Nanobody mutations against a Pseudomonas DUF4398 protein

The target is a DUF4398 domain-containing protein from Pseudomonas, possibly represented here by just one domain. Its site is a largely helical surface where hydrophobic side chains lie among polar and charged ones, many of them acidic.

Target sequence: MPTKAPVKPLDQRALEAETRASLWLADGNQAREAGRTVKAERCFQKAQFWLDRANLLSDQAERPGPAQ

Starting nanobody (VHH): EVQLVESGGGLVQPGGSLRLSCAASRFKLYTLQTYWVRQAPGKGLEWVSEISKRRGTTKYPDSVKGRFTISRDNAKNTLYLQMNSLRPEDTAVYYCAATISSSPEARETLNFDYRGQGTLVTVSS

This is the structural model for those sequences.
């Protein structure tokens, strides 16, 4: 019996993505305070990637009905 | 490089109106919980509005409900606070702020992942 359902703990995965975004934000802020502008920018880009993912997962967890 | 930049503060008479703006760089405001908070002279921070990530659900404390309106323009990546019927007790430095988490903990503890530099609003007769 094949399973094709999305991963059941979408809200947990959204929280994990938020945590990763928080860690990248903290690293970016630390790099900026140290004057490492290129590193800070890379960190902020990674933070936004994880924010985008957290939002997608939260949207999927909140919406009733099939994904599409 | 500043992440959140407030503008639009100034001197206004009681009963007047003012619109604050918060321009964000590097982050999409629609992926963040965003807030306006203020600090009156000699006082601590006070939360005055919140708009949720994505869906844009708004919340206000009773002290400003009906007078203040938070909004977000996703295309301009800008947060706004429309303040009407201003009172002298609204005098404060206003900050925009953001959190990654949607937990109410941020507005309860006044700890935010990011906060701008503030813009001064003075309501004086």
């Amino acid at each position: 019996m094949p399973t094709k359902a999305p991963v059941k703990p979408l809200d947990q995965r959204a929280l994990e993505a938020e945590t990763r975004a928080s860690l990248w934000l903290a690293d970016g802020n630390q790099a900026r305070e140290a004057g490492r502008t290129v590193k800070a920018e890379r960190c902020f880009q990674k933070a936004q990637f994880w924010l985008d993912r957290a939002n997608l997962l939260s949207d999927q967890a909140e919406r009733p009905g099939p994904a599409q | 490089e500043v992440q959140l930049v407030e503008s639009g503060g100034g001197l206004v008479q009681p009963g007047g109106s003012l619109r604050l703006s918060c321009a964000a760089s590097r982050f999409k405001l629609y992926t963040l919980q965003t807030y306006w908070v203020r600090q009156a002279p000699g006082k601590g921070l006070e939360w005055v509005s919140e708009i949720s990530k994505r869906r844009g659900t708004t919340k206000y404390p009773d002290s400003v409900k009906g007078r203040f309106t938070i909004s977000r323009d996703n295309a301009k990546n800008t947060l706004y606070l429309q303040m009407n019927s201003l009172r002298p007790e609204d005098t404060a430095v206003y900050y925009c702020a953001a959190t990654i988490s949607s937990s109410p903990e941020a507005r309860e503890t006044l700890n935010f992942d990011y906060r701008g530099q503030g813009t001064l609003v003075t309501v004086s007769s």

Numbering runs sequentially along each chain, without an antibody scheme. All structures and binding effects here are computed predictions, and none is measured. Each variant mutates the working design, the best binder so far, which is initially the starting nanobody.

1. T31S, K53L and S101Y alter all three binder CDR loops. Thr31 hydrogen-bonds to target Gln48 and rests against Leu51 and Asn55, Lys53 forms a salt bridge with target Glu18, and Ser101 grazes that glutamate. Predicted affinity falls sharply. No reliable binding arrangement emerges, so the loss cannot be traced to one mutation.

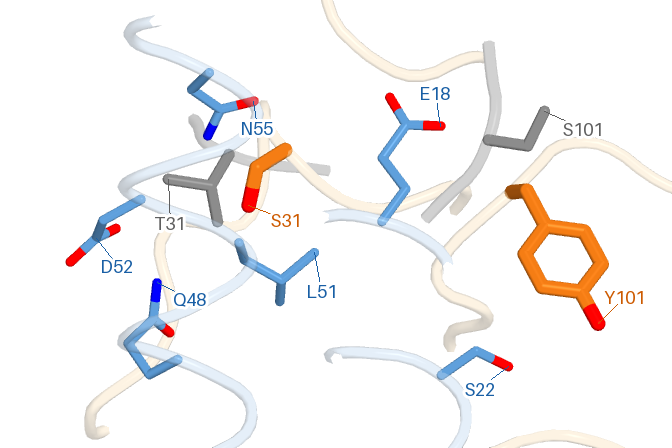
T31S and S101Y, with old side chains gray and new ones orange, near target Glu18, Gln48, Leu51 and Asn55 in blue. These views use one predicted model apiece and draw its polar contacts as dashes; the discussion ignores those that don't recur across predictions.

2. R54G in CDR2 accompanies P104S and T109D in CDR3. Only Arg54 has steady contacts, lying against target Asn55 and pairing with Asp59 and Glu62. The predicted effect is negative. Gly54 merely brushes Asn55, and the lost salt bridges may contribute, although binder Ser102 gains a hydrogen bond to target Glu18.

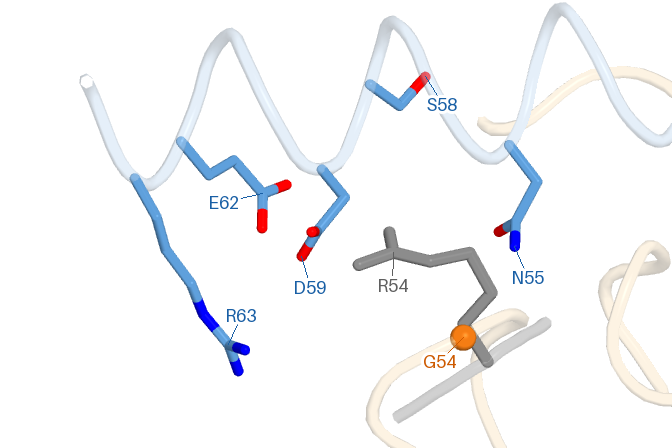
R54G beside target Asn55, Asp59 and Glu62.

3. K28Q, R55D and Y114L come together. Lys28 in CDR1 engages target Gln48 and Asp52, Arg55 in CDR2 pairs with target Glu62, and Tyr114 in CDR3 skims target Arg32. Predicted affinity is essentially unchanged, and the starting design stays. Gln28 and Asp55 make no lasting contacts, but Leu114 meets target Leu25 and binder Val2 reaches target Arg32 and Phe44, perhaps compensating.

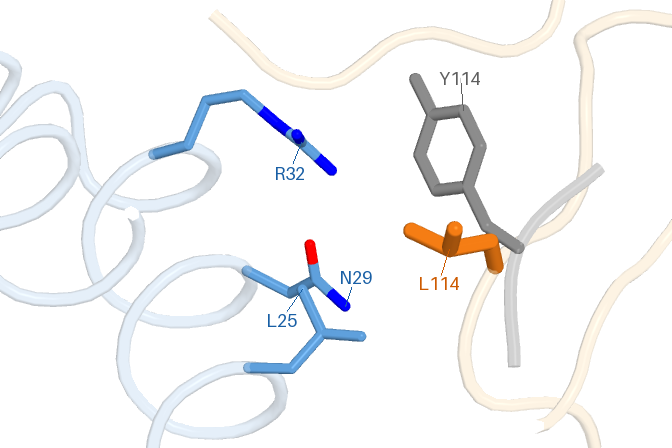
Y114L with target Leu25, Asn29 and Arg32.

4. F27L changes a CDR1 ring that sits among target Leu25, Phe44, Ala47 and Leu51. The mutation is predicted to destabilize the complex severely. The binder can no longer be placed with confidence, which suggests that this hydrophobic patch needs the size or flat shape of phenylalanine.

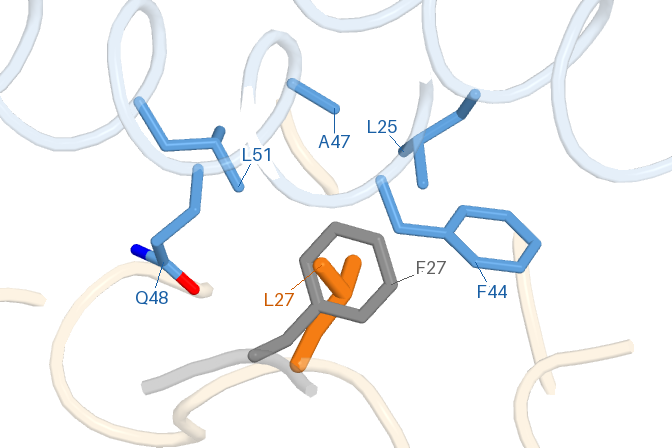
F27L among target Leu25, Phe44, Ala47 and Leu51.

5. K28E, S101T and T109G replace the lysine paired with target Asp52, the serine near target Glu18 and a threonine without steady contacts. Predicted affinity falls steeply, and no dependable complex is modelled. Repulsion between binder Glu28 and target Asp52 is plausible, since neutral glutamine is tolerated in variant 3, but neither variant isolates this position.

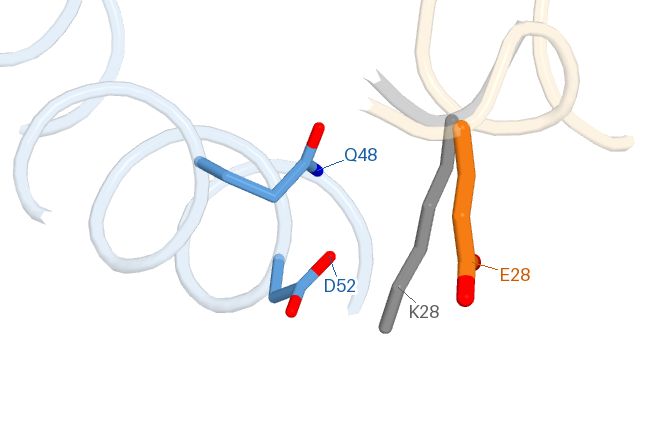
K28E overlaid on the earlier design's pose, near target Gln48 and Asp52.

6. F27M, S101K and D113G affect the ring in the hydrophobic patch, the serine near target Glu18 and a CDR3 aspartate lying against target Leu25. The predicted effect is strongly negative, with the binding geometry unresolved. Losing Phe27 could be enough, given variant 4, though the other mutations may contribute.

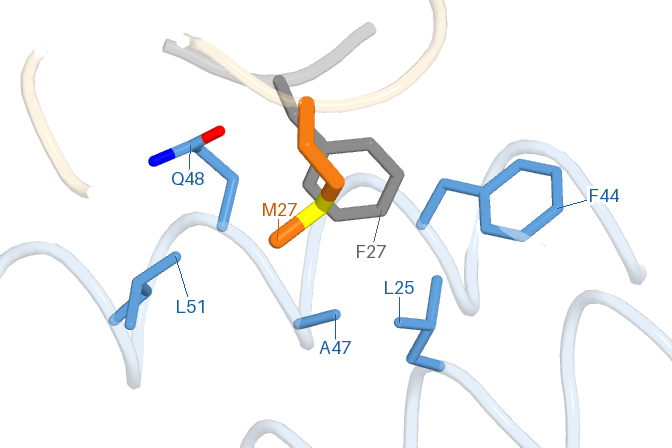
F27M with target Leu25, Phe44, Ala47 and Leu51.

7. Y30L, R54G and E105R are combined. Tyr30 in CDR1 lightly touches target Asn55, Arg54 pairs with target Asp59 and Glu62, and Glu105 in CDR3 has no steady partner. Predicted affinity rises, and this becomes the working design. The Gly54 backbone hydrogen-bonds to Asn55, binder Ser102 bonds to target Glu18, and binder Phe27 adds target Gln48. Leu30 remains marginal and Arg105 unengaged. Because R54G also appears in variant 2, the outcome seems to depend on its companions, in a way their contacts do not explain.

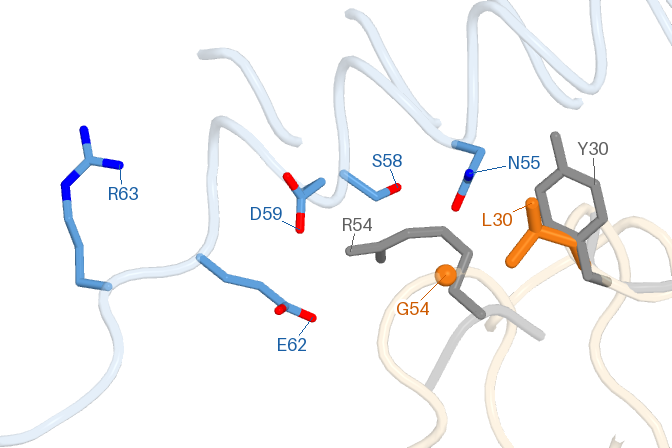
R54G and Y30L near target Asn55, Asp59 and Glu62.

8. G54V adds a branched side chain where the binder backbone bonds to target Asn55. There is a large fall in predicted affinity, and no credible placement results. The loop may now rely on a close approach or backbone shape that suits glycine, even though the starting design accommodates arginine.

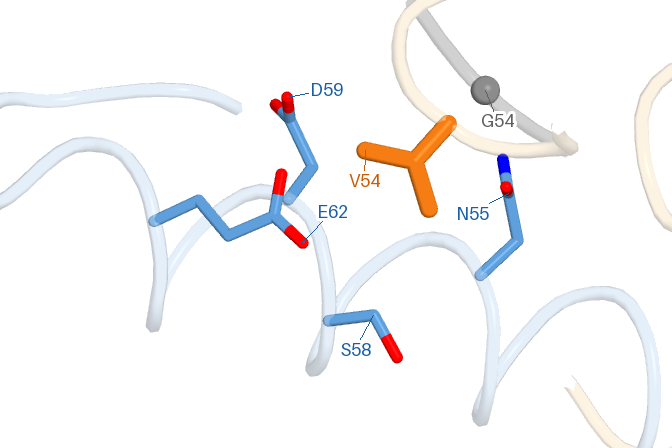
G54V beside target Asn55, Ser58, Asp59 and Glu62.

9. R26S, G54P and S102Y are next. Arg26 in CDR1 pairs with target Glu41, leans on Phe44 and lies near the like-charged Arg32, while Gly54 and Ser102 hydrogen-bond to target Asn55 and Glu18, respectively. The set is predicted to destabilize the complex greatly. Ser26 and Tyr102 make only glancing contacts, and Pro54 lies against target Ser58 and Asp59. The lost hydrogen bonds probably matter, despite a new one from the binder Leu30 backbone to Asn55.

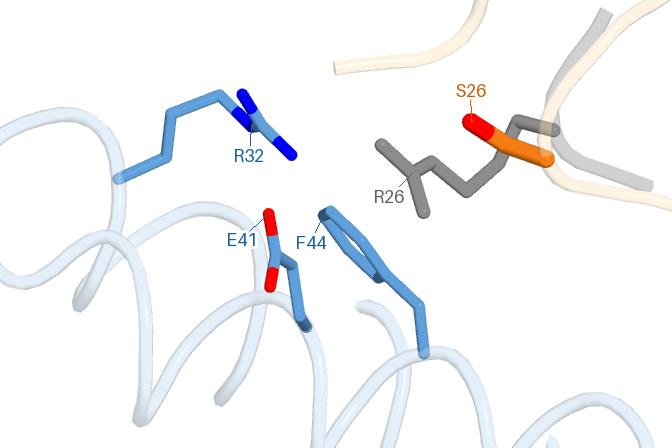
R26S with target Arg32, Glu41 and Phe44.

10. R26L, S101D and Y114A replace the same arginine, the serine skimming target Glu18 and a tyrosine now resting on target Leu25. The predicted effect is positive, and all three are carried forward. Leu26 keeps the contact with target Phe44, shedding both the salt bridge and the nearby like charge. Asp101 sits near the similarly charged Glu18 and Ala114 loses contact, so the contacts offer no clear reason for the gain.

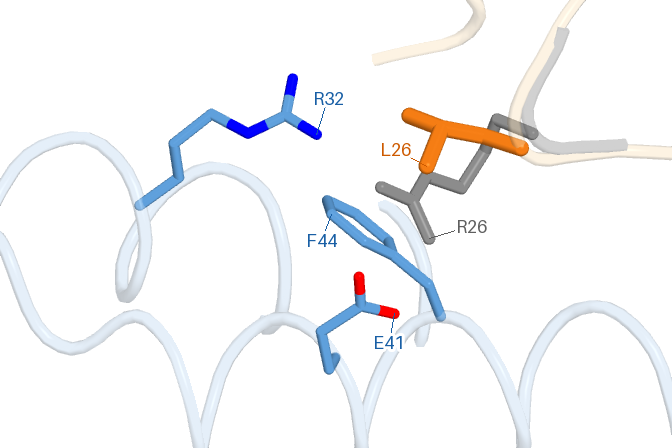
R26L with target Arg32, Glu41 and Phe44.

11. G54Q puts a long polar side chain on the glycine bonded to target Asn55. Predicted affinity falls a long way. Gln54 touches Asn55 but lacks the backbone hydrogen bond, supporting the inference that this version of the loop depends on glycine.

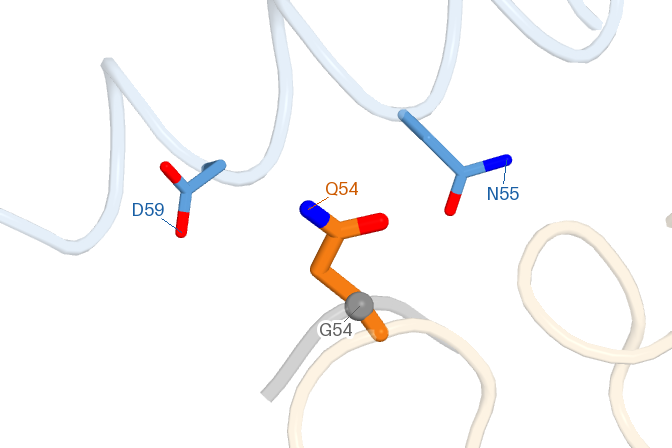
G54Q beside target Asn55 and Asp59.

12. L26R restores arginine where leucine contacts target Phe44. The predicted effect is about neutral, and Leu26 stays. Arg26 regains the salt bridge to target Glu41 and also touches Phe44, so either side chain seems adequate. The gain in variant 10 may therefore owe more to its other mutations.

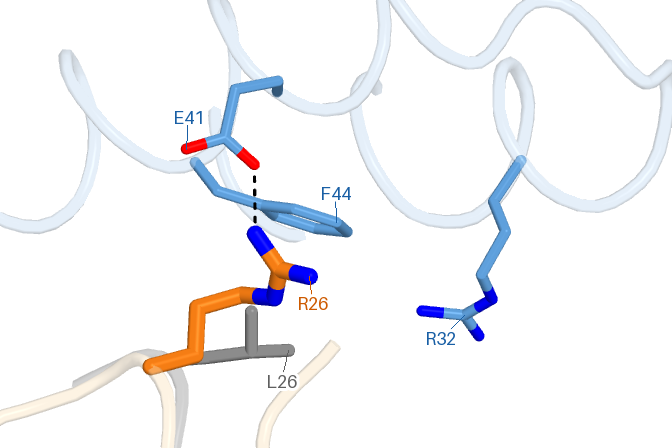
L26R with target Arg32, Glu41 and Phe44.

13. F27S, K28R and I100R change the CDR1 ring, the lysine paired with target Asp52 and a CDR3 isoleucine nestled against target Glu18, Ala21, Ser22, Leu25 and Leu51. Together they are predicted to destabilize the complex heavily, leaving no trustworthy arrangement. Putting polar or charged groups in place of two hydrophobic anchors is a likely cause, though the effects cannot be separated.

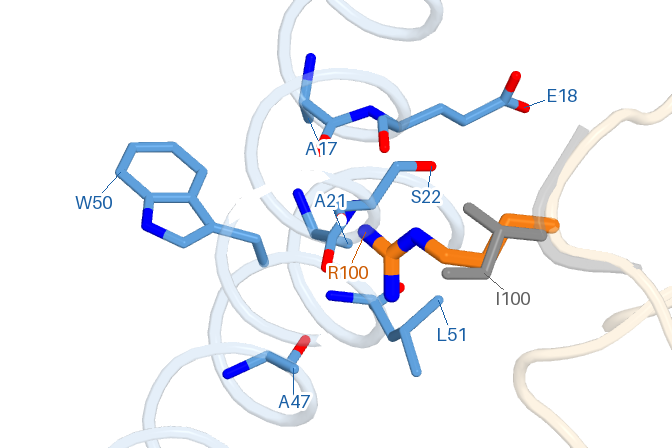
I100R overlaid on the earlier design's pose, near target Glu18, Ala21, Ser22 and Leu51.

14. K53Y exchanges the CDR2 lysine paired with target Glu18 for an uncharged aromatic residue. Predicted affinity falls drastically, and the binder's position becomes uncertain. Variant 1 also removes this lysine, and both results fit a need for its positive charge, although tyrosine's bulk could also interfere.

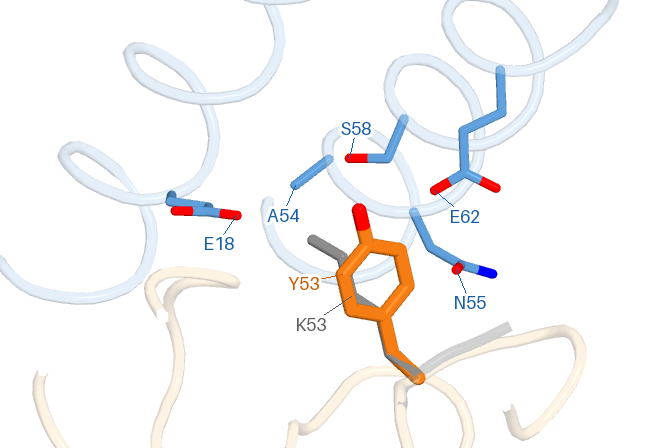
K53Y overlaid on the earlier design's pose, near target Glu18, Ala54 and Asn55.

15. A114F enlarges a CDR3 residue that has no steady target contact. The mutation is predicted to stabilize the complex and joins the working design. Phe114 settles against target Leu25, while binder Glu1 and Thr31 gain contacts with target Arg32 and Asn55, respectively. Covering more hydrophobic surface is the likely benefit.

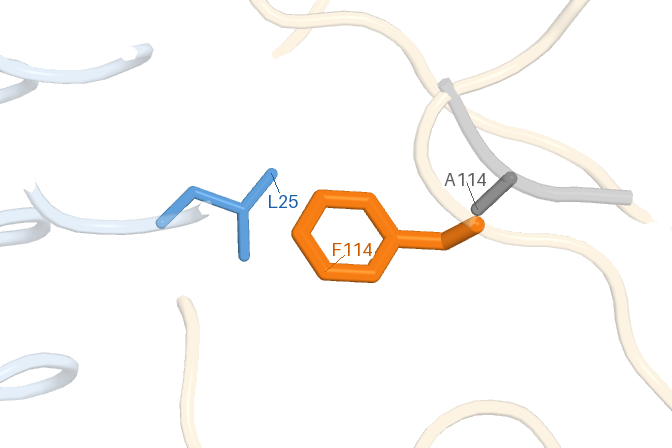
A114F beside target Leu25.

16. D101S, T109N and F114Y alter the aspartate near target Glu18, an unengaged threonine and the ring on target Leu25. Predicted affinity falls, so the working design is kept. Ser101 grazes Glu18, Tyr114 still meets Leu25, and binder Arg55 gains contact with target Arg63. These contacts do not account for the decline.

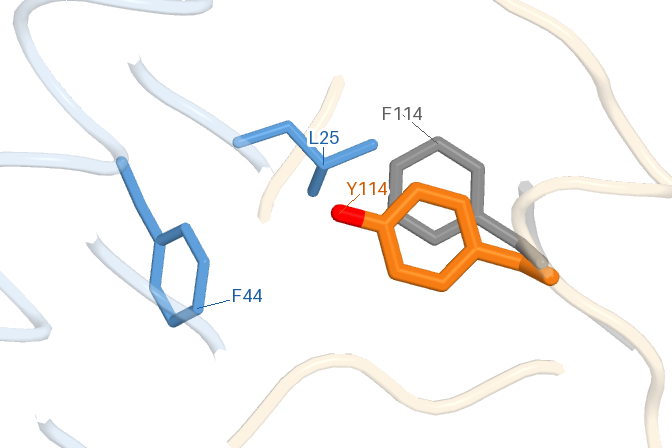
F114Y with target Leu25 and Phe44.

The best design overall is variant 15, whose predicted binding is far better than that of the starting nanobody. It carries R26L, Y30L, R54G, S101D, E105R and Y114F.

Final sequence: EVQLVESGGGLVQPGGSLRLSCAASLFKLLTLQTYWVRQAPGKGLEWVSEISKGRGTTKYPDSVKGRFTISRDNAKNTLYLQMNSLRPEDTAVYYCAATIDSSPRARETLNFDFRGQGTLVTVSS

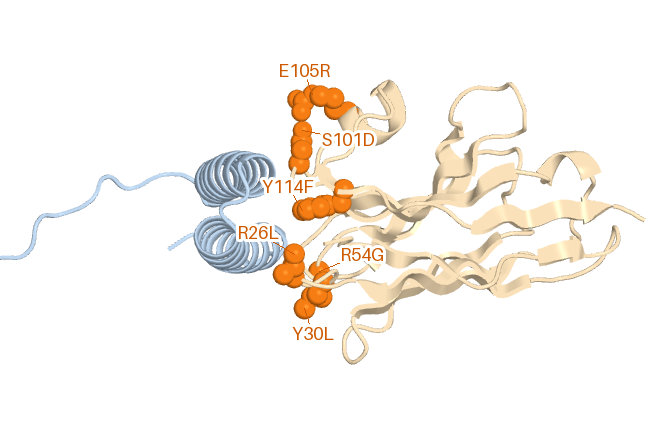
The final complex, with the target pale blue, the binder pale orange and side chains that differ from the start as orange spheres.

The predictions favor a binder that covers the target's hydrophobic patch around Leu25, Phe44 and Leu51. Binder Phe27 lies at its center, and leucine is no substitute. Ile100 supplies aliphatic packing alongside it, though it is never mutated alone. At the edges, position 114 does better with phenylalanine than alanine, and position 26 accepts leucine or arginine.

Around that patch, the favored design holds target Glu18 with binder Lys53 and Ser102, target Asn55 with the Gly54 backbone, and target Gln48 with Lys28 and Thr31. The salt bridges of binder Lys28 and Arg55 appear dispensable when other contacts compensate, while Leu30, Asp101 and Arg105 are supported only in combination. The predictions argue against replacing Phe27, removing the charge at 53 or adding a side chain at 54 once its backbone bond is established. Less certainly, they also disfavor an acid at 28 and a charge at 100.